# Nanobody substitutions across an acidic strand-and-loop surface of an ML-domain protein

The surface covered by this binder is a patch of strands flanked by a short helical segment and loops, where greasy side chains lie among many acidic ones. The target is the MD-2-related lipid-recognition domain-containing protein of *Darwinula stevensoni*, and the sequence shown may be one domain of it. The binder is a nanobody, numbered sequentially along the chain. Every structure and every outcome below was computed by a prediction model; no assay measured any of them.

Target sequence: MKVFIFLFCSIATAFATEGWVDCGGSASDHGLDISDCPRVPCVFSHGDQFTITGTFTSNVESRTLVPYALITAGGIELDITELLGIDENACNDLVTGDCPIQAGEDLVYRTSGTIIDIPGVSGDLIVTMILAGDNGEDDPLTCAEVHFYIE

Starting nanobody: QVQLVESGGGLVQAGDSLRLACAASGITPSDYAMGWFRQAPGKEREYIARIRASGGVAYYADSVKGRYTISRDNAKNTAYLQMNSLKPEDTANYYCAAILVFIRSTEPAYWAYWGQGTQVTVSS

Here is the predicted structure of the unmutated complex.
């Protein structure tokens, strides 16, 4: 009697922050990891350093890659990318892939920054994280909404 | 005291190019995004372009996208607007403005400093 054993191979993900929301973009297979955050809300204090790793497959060509970290406070949209110390030329932060980006290319983006004190920005907030190519932030490659809690 | 001074306006023909400059003084370049607005006769002031404090990232209104390029030289504390393929409907008074780098509003009320404007007239 021959016993047939089905071997199930679990998909191994390096790590991923659970509970973020994909808000669109042209890329596929979008994954996100935020340091010290296995699940949202991602809890940080002022002065903490963070590392963000984004993984995706681009479905378009792009000569450029520009990061956005956007929040709303008091009914006003804020772009905190520069204040976090994120390199605004995200091509410099590609660990896998290179600009110009080719359609079908698999990319790993990794950037680091520091949580700084911004007036009106504390407690629970949603940060919209965008990687925009040549078509700009309204037609991005990736979009993620991430729940943070800033102590 | 903050001062923004536009220059480079004038009368041109449809299809021509024109370059505006905005000399800033009294602001620290790293604290402010720079932008351009325009106001045609009888119309409200229209947001047209913005550049991040670093000078590396720009945004454009749909009406000028592909034809206008904003840039800045932080060593000279000066912003520029390159306008190509000009049309008669681009005729307006063009204003340079500055906004705190993290405020992402296109509403004039959020822009802290303004130039006096420079007239651009595009004849057909």
């Amino acid at each position: 009697m021959k016993v047939f054993i089905f071997l199930f191979c679990s998909i191994a993900t390096a790590f991923a922050t659970e509970g973020w929301v994909d808000c669109g973009g042209s890329a596929s297979d979008h994954g996100l990891d935020i340091s010290d955050c296995p699940r949202v809300p991602c809890v940080f204090s002022h002065g903490d350093q963070f590392t963000i790793t984004g993984t995706f497959t681009s479905n378009v060509e792009s000569r450029t890659l520009v990061p956005y970290a956007l929040i709303t406070a008091g009914g006003i949209e804020l772009d905190i990318t520069e204040l976090l110390g994120i390199d605004e030329n995200a091509c410099n932060d590609l660990v896998t892939g290179d600009c110009p980006i080719q359609a079908g290319e698999d990319l790993v983006y990794r950037t680091s920054g520091t949580i700084i004190d911004i007036p009106g920005v504390s407690g629970d907030l949603i940060v919209t994280m965008i990687l925009a190519g040549d078509n700009g932030e309204d037609d991005p490659l990736t979009c993620a909404e991430v729940h943070f809690y800033i102590e | 005291q903050v001062q923004l001074v536009e220059s480079g306006g004038g009368l041109v023909q449809a299809g021509d190019s024109l370059r505006l400059a905005c000399a800033a003084s009294g602001i620290t370049p790293s604290d402010y995004a720079m932008g351009w607005f325009r106001q045609a006769p009888g119309k409200e002031r229209e947001y047209i372009a913005r550049i991040r404090a670093s000078g590396g990232v720009a945004y454009y209104a749909d009406s000028v996208k592909g034809r206008y390029t904003i840039s800045r030289d932080n060593a000279k504390n000066t912003a520029y607007l390159q306008m190509n393929s000009l049309k008669p409907e681009d005729t307006a008074n063009y204003y340079c403005a500055a906004i705190l780098v993290f405020i992402r509003s296109t509403e004039p009320a959020y822009w802290a400093y303004w130039g006096q404007g420079t007239q651009v007239t595009v004849s057909s």

In the starting model, R52, in the second binding loop (CDR2), formed salt bridges with the target's D79 and E88 and a hydrogen bond to the backbone of its P67. Nearby, S54 bonded to E82 and E88, V57 sat against V66, and Y59 lay against E137. From the third loop (CDR3), F102 covered L78 and L83, R104 paired with E77 and E137, and Y110 rested on I76. This design was the first template.

## Y59→W

The CDR2 residue Y59 touched only the target's E137 in the template, and this substitution exchanged one large aromatic for another.

Once Y59→W was introduced, the predicted interaction between binder and target persisted essentially unaltered, and the template stayed as it was. W59 still lay against E137, which probably explains the small effect.

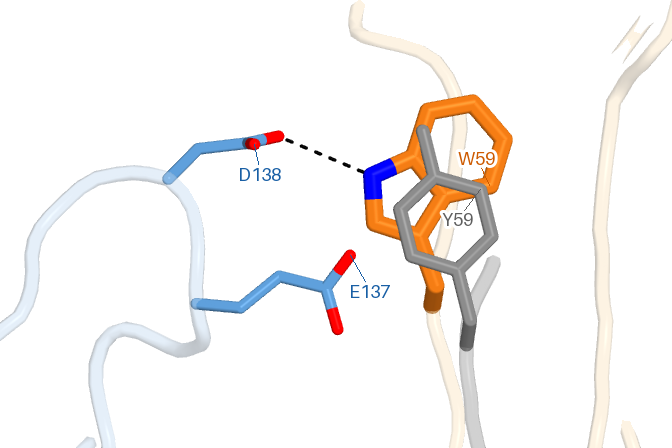
Close-up of Y59→W near the target's E137 and D138, with the old side chain gray, the new one orange and the target's residues blue. Here and below, any dashes link polar atoms that lie close in one sampled model; the description keeps to bonds found in a majority of the models.

## V101→K + R104→K

Both positions are in CDR3. V101 made only marginal contact with the target's D79, E82 and L83. R104 formed salt bridges with E77 and E137, shared a backbone-to-backbone hydrogen bond with E77, and packed along L70, L78 and D79.

With the starting design as the baseline, V101→K + R104→K was predicted to raise affinity for the target, and the pair became the new template. K101 now packed on E82. K104 kept the backbone bond and the salt bridge to E137 but lost the one to E77. A positive charge beside E82 plausibly helped, although the pair does not show which substitution mattered.

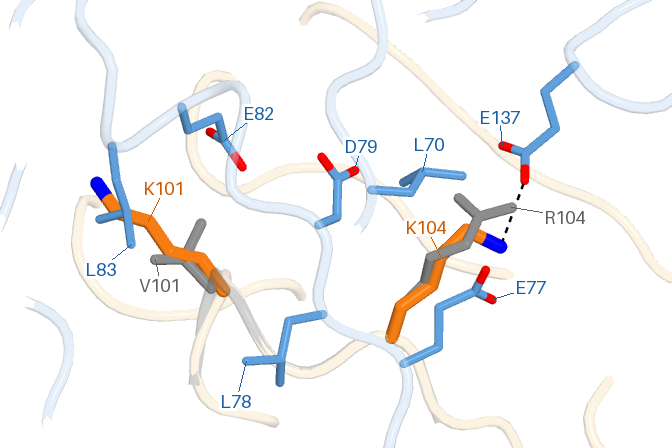
Close-up of V101→K + R104→K with the target's L70, E77, L78, D79, E82, L83 and E137.

## R52→L + V57→I

In the new template, R52 retained its salt bridges to the target's D79 and E88 and its bond to the backbone of P67, and also packed on T81 and E82. V57 still packed on V66.

Scoring R52→L + V57→I suggested far poorer predicted binding, so the template was retained. The model could not place either new side chain with confidence. Leucine has no charge to offer D79 and E88, a likely contributor, though the two effects cannot be separated.

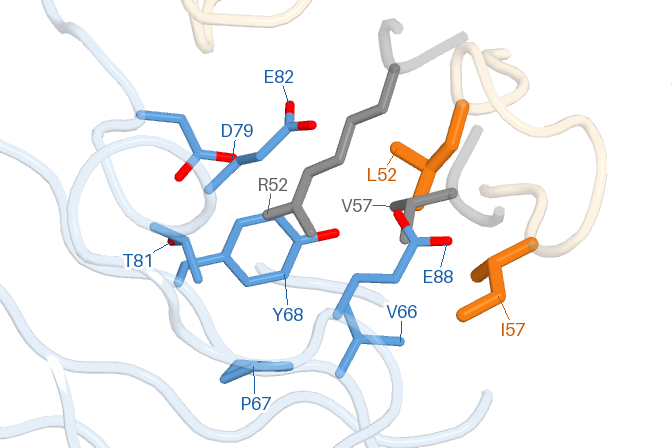
Close-up of R52→L + V57→I with the target's V66, P67, Y68, D79, T81, E82 and E88.

## R52→G + G56→T

This variant removed the whole R52 side chain, with its bonds to the target's P67, D79 and E88, and added a small polar one at G56, a CDR2 position with no steady target contact.

Summed up in a word, the predicted effect of R52→G + G56→T was worse, and by a large margin; the template did not change. T56 gained a hydrogen bond to E88, and K101 a salt bridge with E82, but G52 touched nothing steadily and S54 lost its backbone bond to E82. The new polar contacts apparently did not make up for the missing arginine.

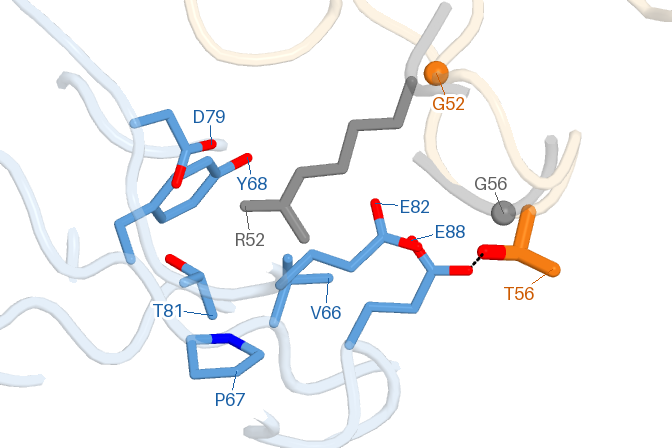
Close-up of R52→G + G56→T with the target's V66, P67, Y68, D79, T81, E82 and E88.

## R52→F + Y59→F

Here both CDR2 residues became phenylalanine. R52 held the same charged and backbone contacts as before, while Y59 packed on the target's Y68 and E137.

R52→F + Y59→F in the binder was expected to lower affinity for the target severely, and the template was kept. Neither phenylalanine was positioned confidently. An uncharged aromatic cannot replace arginine's salt bridges to D79 and E88, which may account for much of the loss.

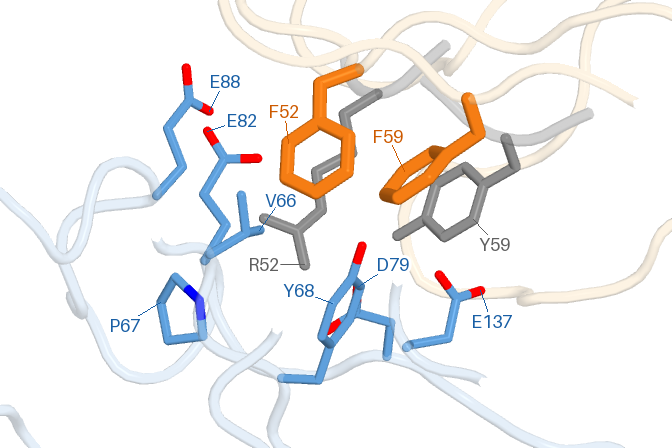
Close-up of R52→F + Y59→F with the target's V66, P67, Y68, D79, E82, E88 and E137.

## K101→V + I103→Y

This CDR3 variant restored the original valine at 101, where K101 packed on the target's E82, and enlarged I103, which only grazed I76, E77 and L78.

Once K101→V + I103→Y was introduced, the predicted interaction between binder and target weakened, leaving the template in place. V101 reached E82 and L83, and Y103 packed on L78, but K104 lost its backbone bond with E77 and its packing on L70. The bulkier tyrosine may have disturbed its neighbor, and losing a positive charge near E82 may also have hurt.

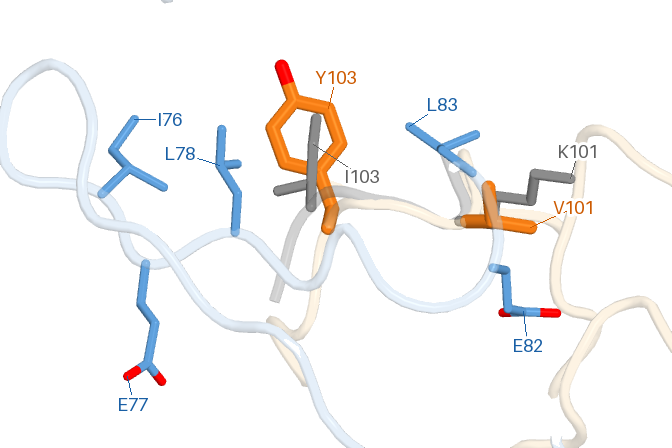
Close-up of K101→V + I103→Y with the target's I76, E77, L78, E82 and L83.

## V57→L + Y59→R

V57 packed on the target's V66, and Y59 on Y68 and E137. The substitutions brought in a larger aliphatic side chain and a positive charge.

With the template as the baseline, V57→L + Y59→R was predicted to lower affinity for the target drastically, so it was not carried forward. Yet R59 formed a salt bridge with E137 and a hydrogen bond to Y68, and L57 covered V66 and Y68. Losses were modest: R52's packing on E82 and S54's backbone bond to E82. The contacts do not explain so large a drop.

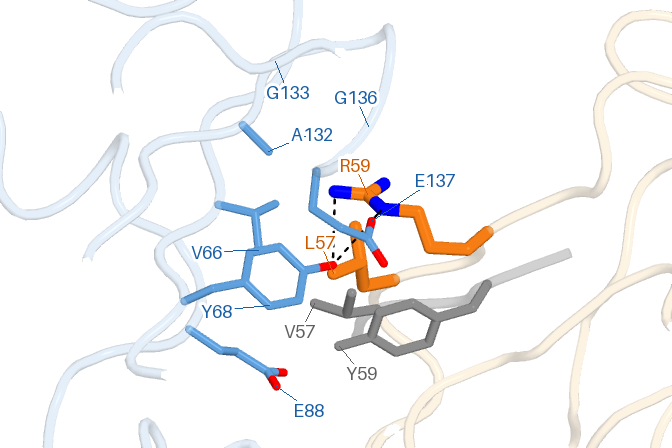
Close-up of V57→L + Y59→R with the target's V66, Y68, E88, A132, G133, G136 and E137.

## R52→H

This single substitution tested a smaller, more weakly basic side chain in place of R52, which bridged the target's D79 and E88 and bonded to the backbone of P67.

Scoring R52→H suggested poorer predicted binding to the target, and the template stood. H52 kept only a hydrogen bond to E88. Histidine is mostly uncharged near neutral pH, so it probably answers this acidic pair less well.

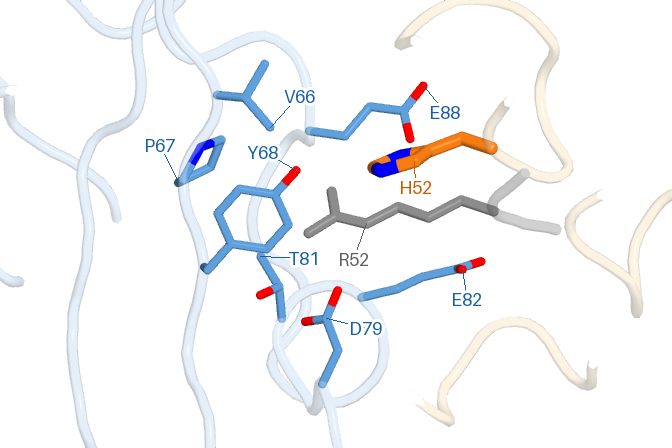
Close-up of R52→H with the target's V66, P67, Y68, D79, T81, E82 and E88.

## R52→K

Lysine preserved the positive charge of R52 but not the arginine head group that reached the target's P67, D79 and E88.

In a word, R52→K was predicted to be worse, and the template was unchanged. K52 made only marginal contact with V66, P67, Y68, D79 and E88, and S54 lost its backbone bond to E82. Charge alone therefore seems insufficient here; arginine's larger head group can form more hydrogen bonds at once.

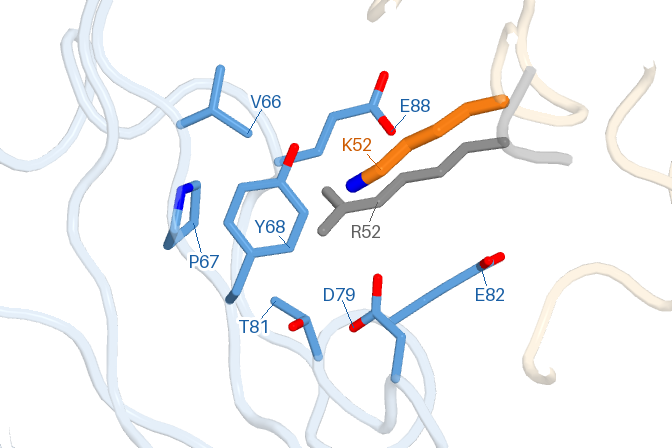
Close-up of R52→K with the target's V66, P67, Y68, D79, T81, E82 and E88.

## F102→I

The CDR3 residue F102 packed on the target's L78 and L83 and shared a backbone-to-backbone hydrogen bond with D79. The substitution traded an aromatic for a smaller aliphatic.

F102→I in the binder was expected to raise affinity for the target, and it joined the template. I102 made the same listed contacts as F102, so they do not explain the gain; they show only that an aromatic ring is not needed to cover the two leucines.

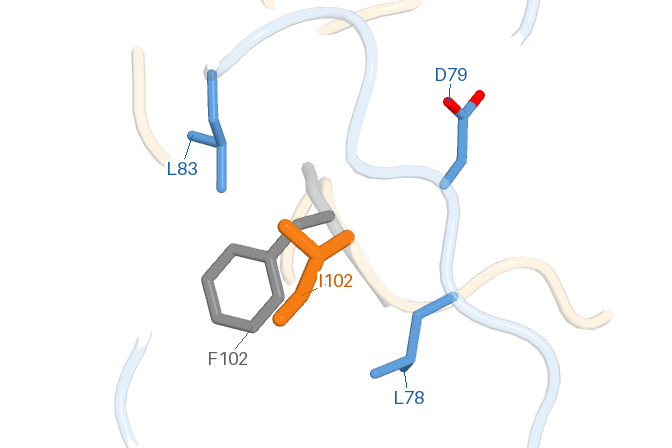
Close-up of F102→I with the target's L78, D79 and L83.

## R52→Y + Y59→E

R52 held its salt bridges to the target's D79 and E88, and Y59 now hydrogen-bonded to Y68 while packing on Y68 and E137.

Once R52→Y + Y59→E was introduced, the predicted interaction between binder and target weakened greatly, and the template remained. Y52 made only slight contact with Y68, D79 and E137, and E59 sat close to E137. Losing a positive charge while placing two negative ones together is a plausible cause.

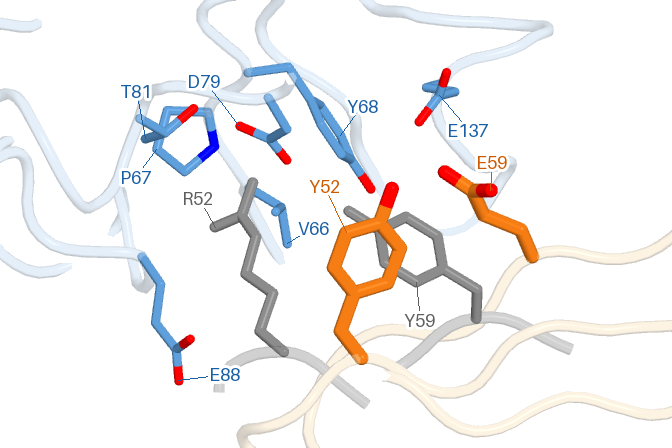
Close-up of R52→Y + Y59→E with the target's V66, P67, Y68, D79, T81, E88 and E137.

## S54→G

S54, in CDR2, bonded through its backbone to the target's E82 and also hydrogen-bonded to E88. Glycine removes the side chain.

With the template as the baseline, S54→G was predicted to keep affinity for the target about level, and serine was retained. G54 kept the backbone bond to E82 but lost the bond to E88. That second bond seems dispensable, perhaps because R52 also engages E88.

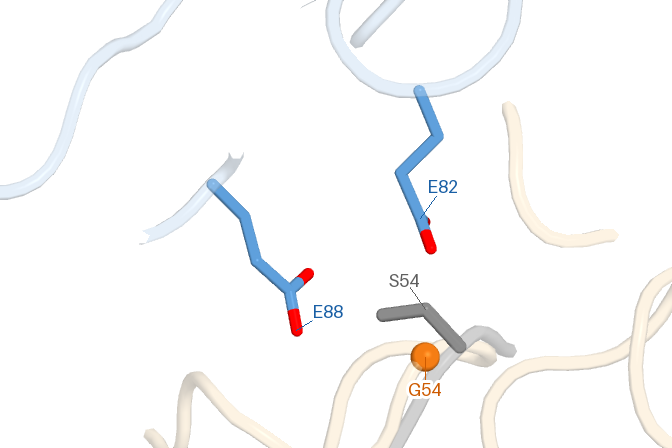
Close-up of S54→G with the target's E82 and E88.

## I102→T

This variant put a more polar side chain at I102, which packed on the target's L78 and L83 and held the backbone bond with D79.

Scoring I102→T suggested roughly unchanged predicted binding, so isoleucine stayed in the template. T102 kept the backbone bond and the contact with L83 but lost L78. The retained contacts may be enough to hold this position.

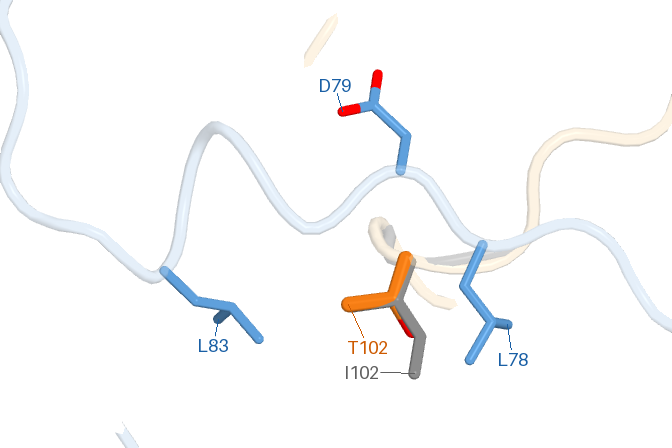
Close-up of I102→T with the target's L78, D79 and L83.

## V57→A + Y59→W

V57 packed on the target's V66; Y59 packed on Y68 and E137 and hydrogen-bonded to Y68. One side chain shrank and the other grew.

In a word, V57→A + Y59→W was predicted to be better, and it became the template. W59 packed on E137 and hydrogen-bonded to D138, while A57 only brushed V66 and Y68. R52 gained packing on Y68 and a hydrogen bond to T81. The smaller alanine may have made room for this, but the pair does not separate the two effects.

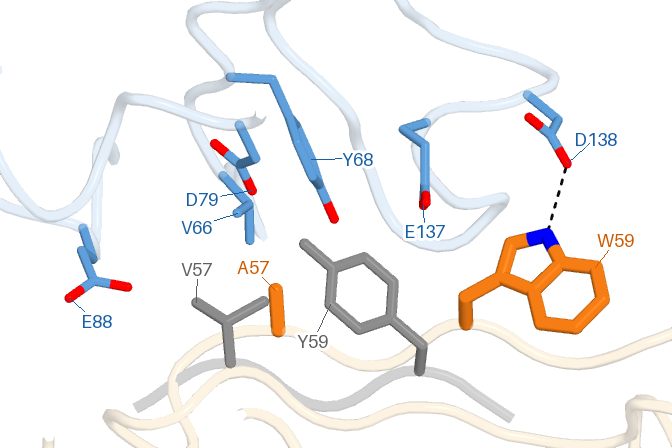
Close-up of V57→A + Y59→W with the target's V66, Y68, D79, E88, E137 and D138.

## R52→T + W59→N

R52 now bonded to the target's T81 as well as the backbone of P67, and still bridged D79 and E88. W59 contacted E137 and D138.

R52→T + W59→N in the binder was expected to lower affinity for the target sharply, and the template was kept. T52 scarcely reached E88, whereas N59 still bonded to E137. Threonine is short and uncharged, so the lost salt bridges are a likely factor.

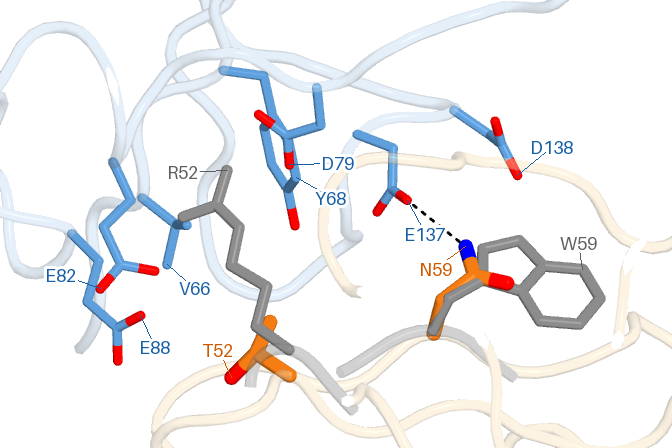
Close-up of R52→T + W59→N with the target's V66, Y68, D79, E82, E88, E137 and D138.

## The best design overall

The best design combined V57→A, Y59→W, V101→K, F102→I and R104→K, and was predicted to bind far better than the starting nanobody.

Final nanobody: QVQLVESGGGLVQAGDSLRLACAASGITPSDYAMGWFRQAPGKEREYIARIRASGGAAWYADSVKGRYTISRDNAKNTAYLQMNSLKPEDTANYYCAAILKIIKSTEPAYWAYWGQGTQVTVSS

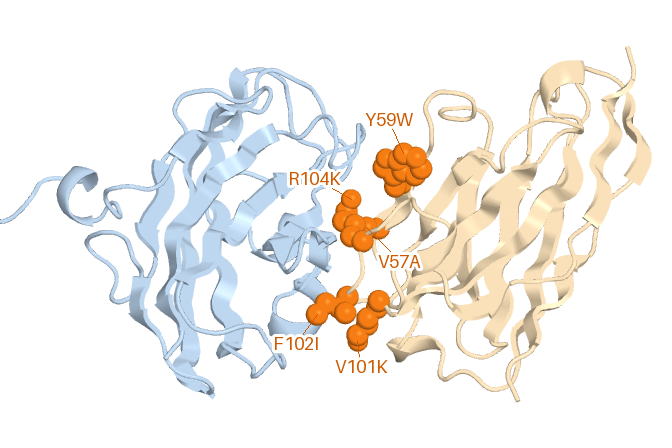
The whole final complex, with the target pale blue, the binder pale orange and the side chains that differ from the start shown as orange spheres.

## What this target wants from a binder

The predictions favor, above all, an arginine at binder position 52, facing the target's D79, E88 and the backbone of P67. Every replacement scored worse, including histidine and lysine tested alone, so both the charge and the arginine head group appear to matter.

At 59, a large aromatic is favored beside E137. Tryptophan was neutral alone in the starting design and part of a later gain with alanine at 57. Phenylalanine, arginine, glutamate and asparagine appeared only in pairs that scored far worse, so their own effects remain uncertain, as do those of isoleucine and leucine at 57.

In CDR3, lysines at 101 and 104 suit the acidic surface around E82, E77 and E137, although neither was tested alone. Position 102 favors a compact side chain over L78 and L83: isoleucine scored better than phenylalanine, and threonine about matched isoleucine. Position 54 tolerates serine or glycine.

The clearest thing to avoid is giving up R52. Adding a negative charge near E137 also looks unwise, though that was tried only alongside the loss of R52. New contacts alone are a poor guide, since the arginine at 59 gained several in a variant that still scored far worse.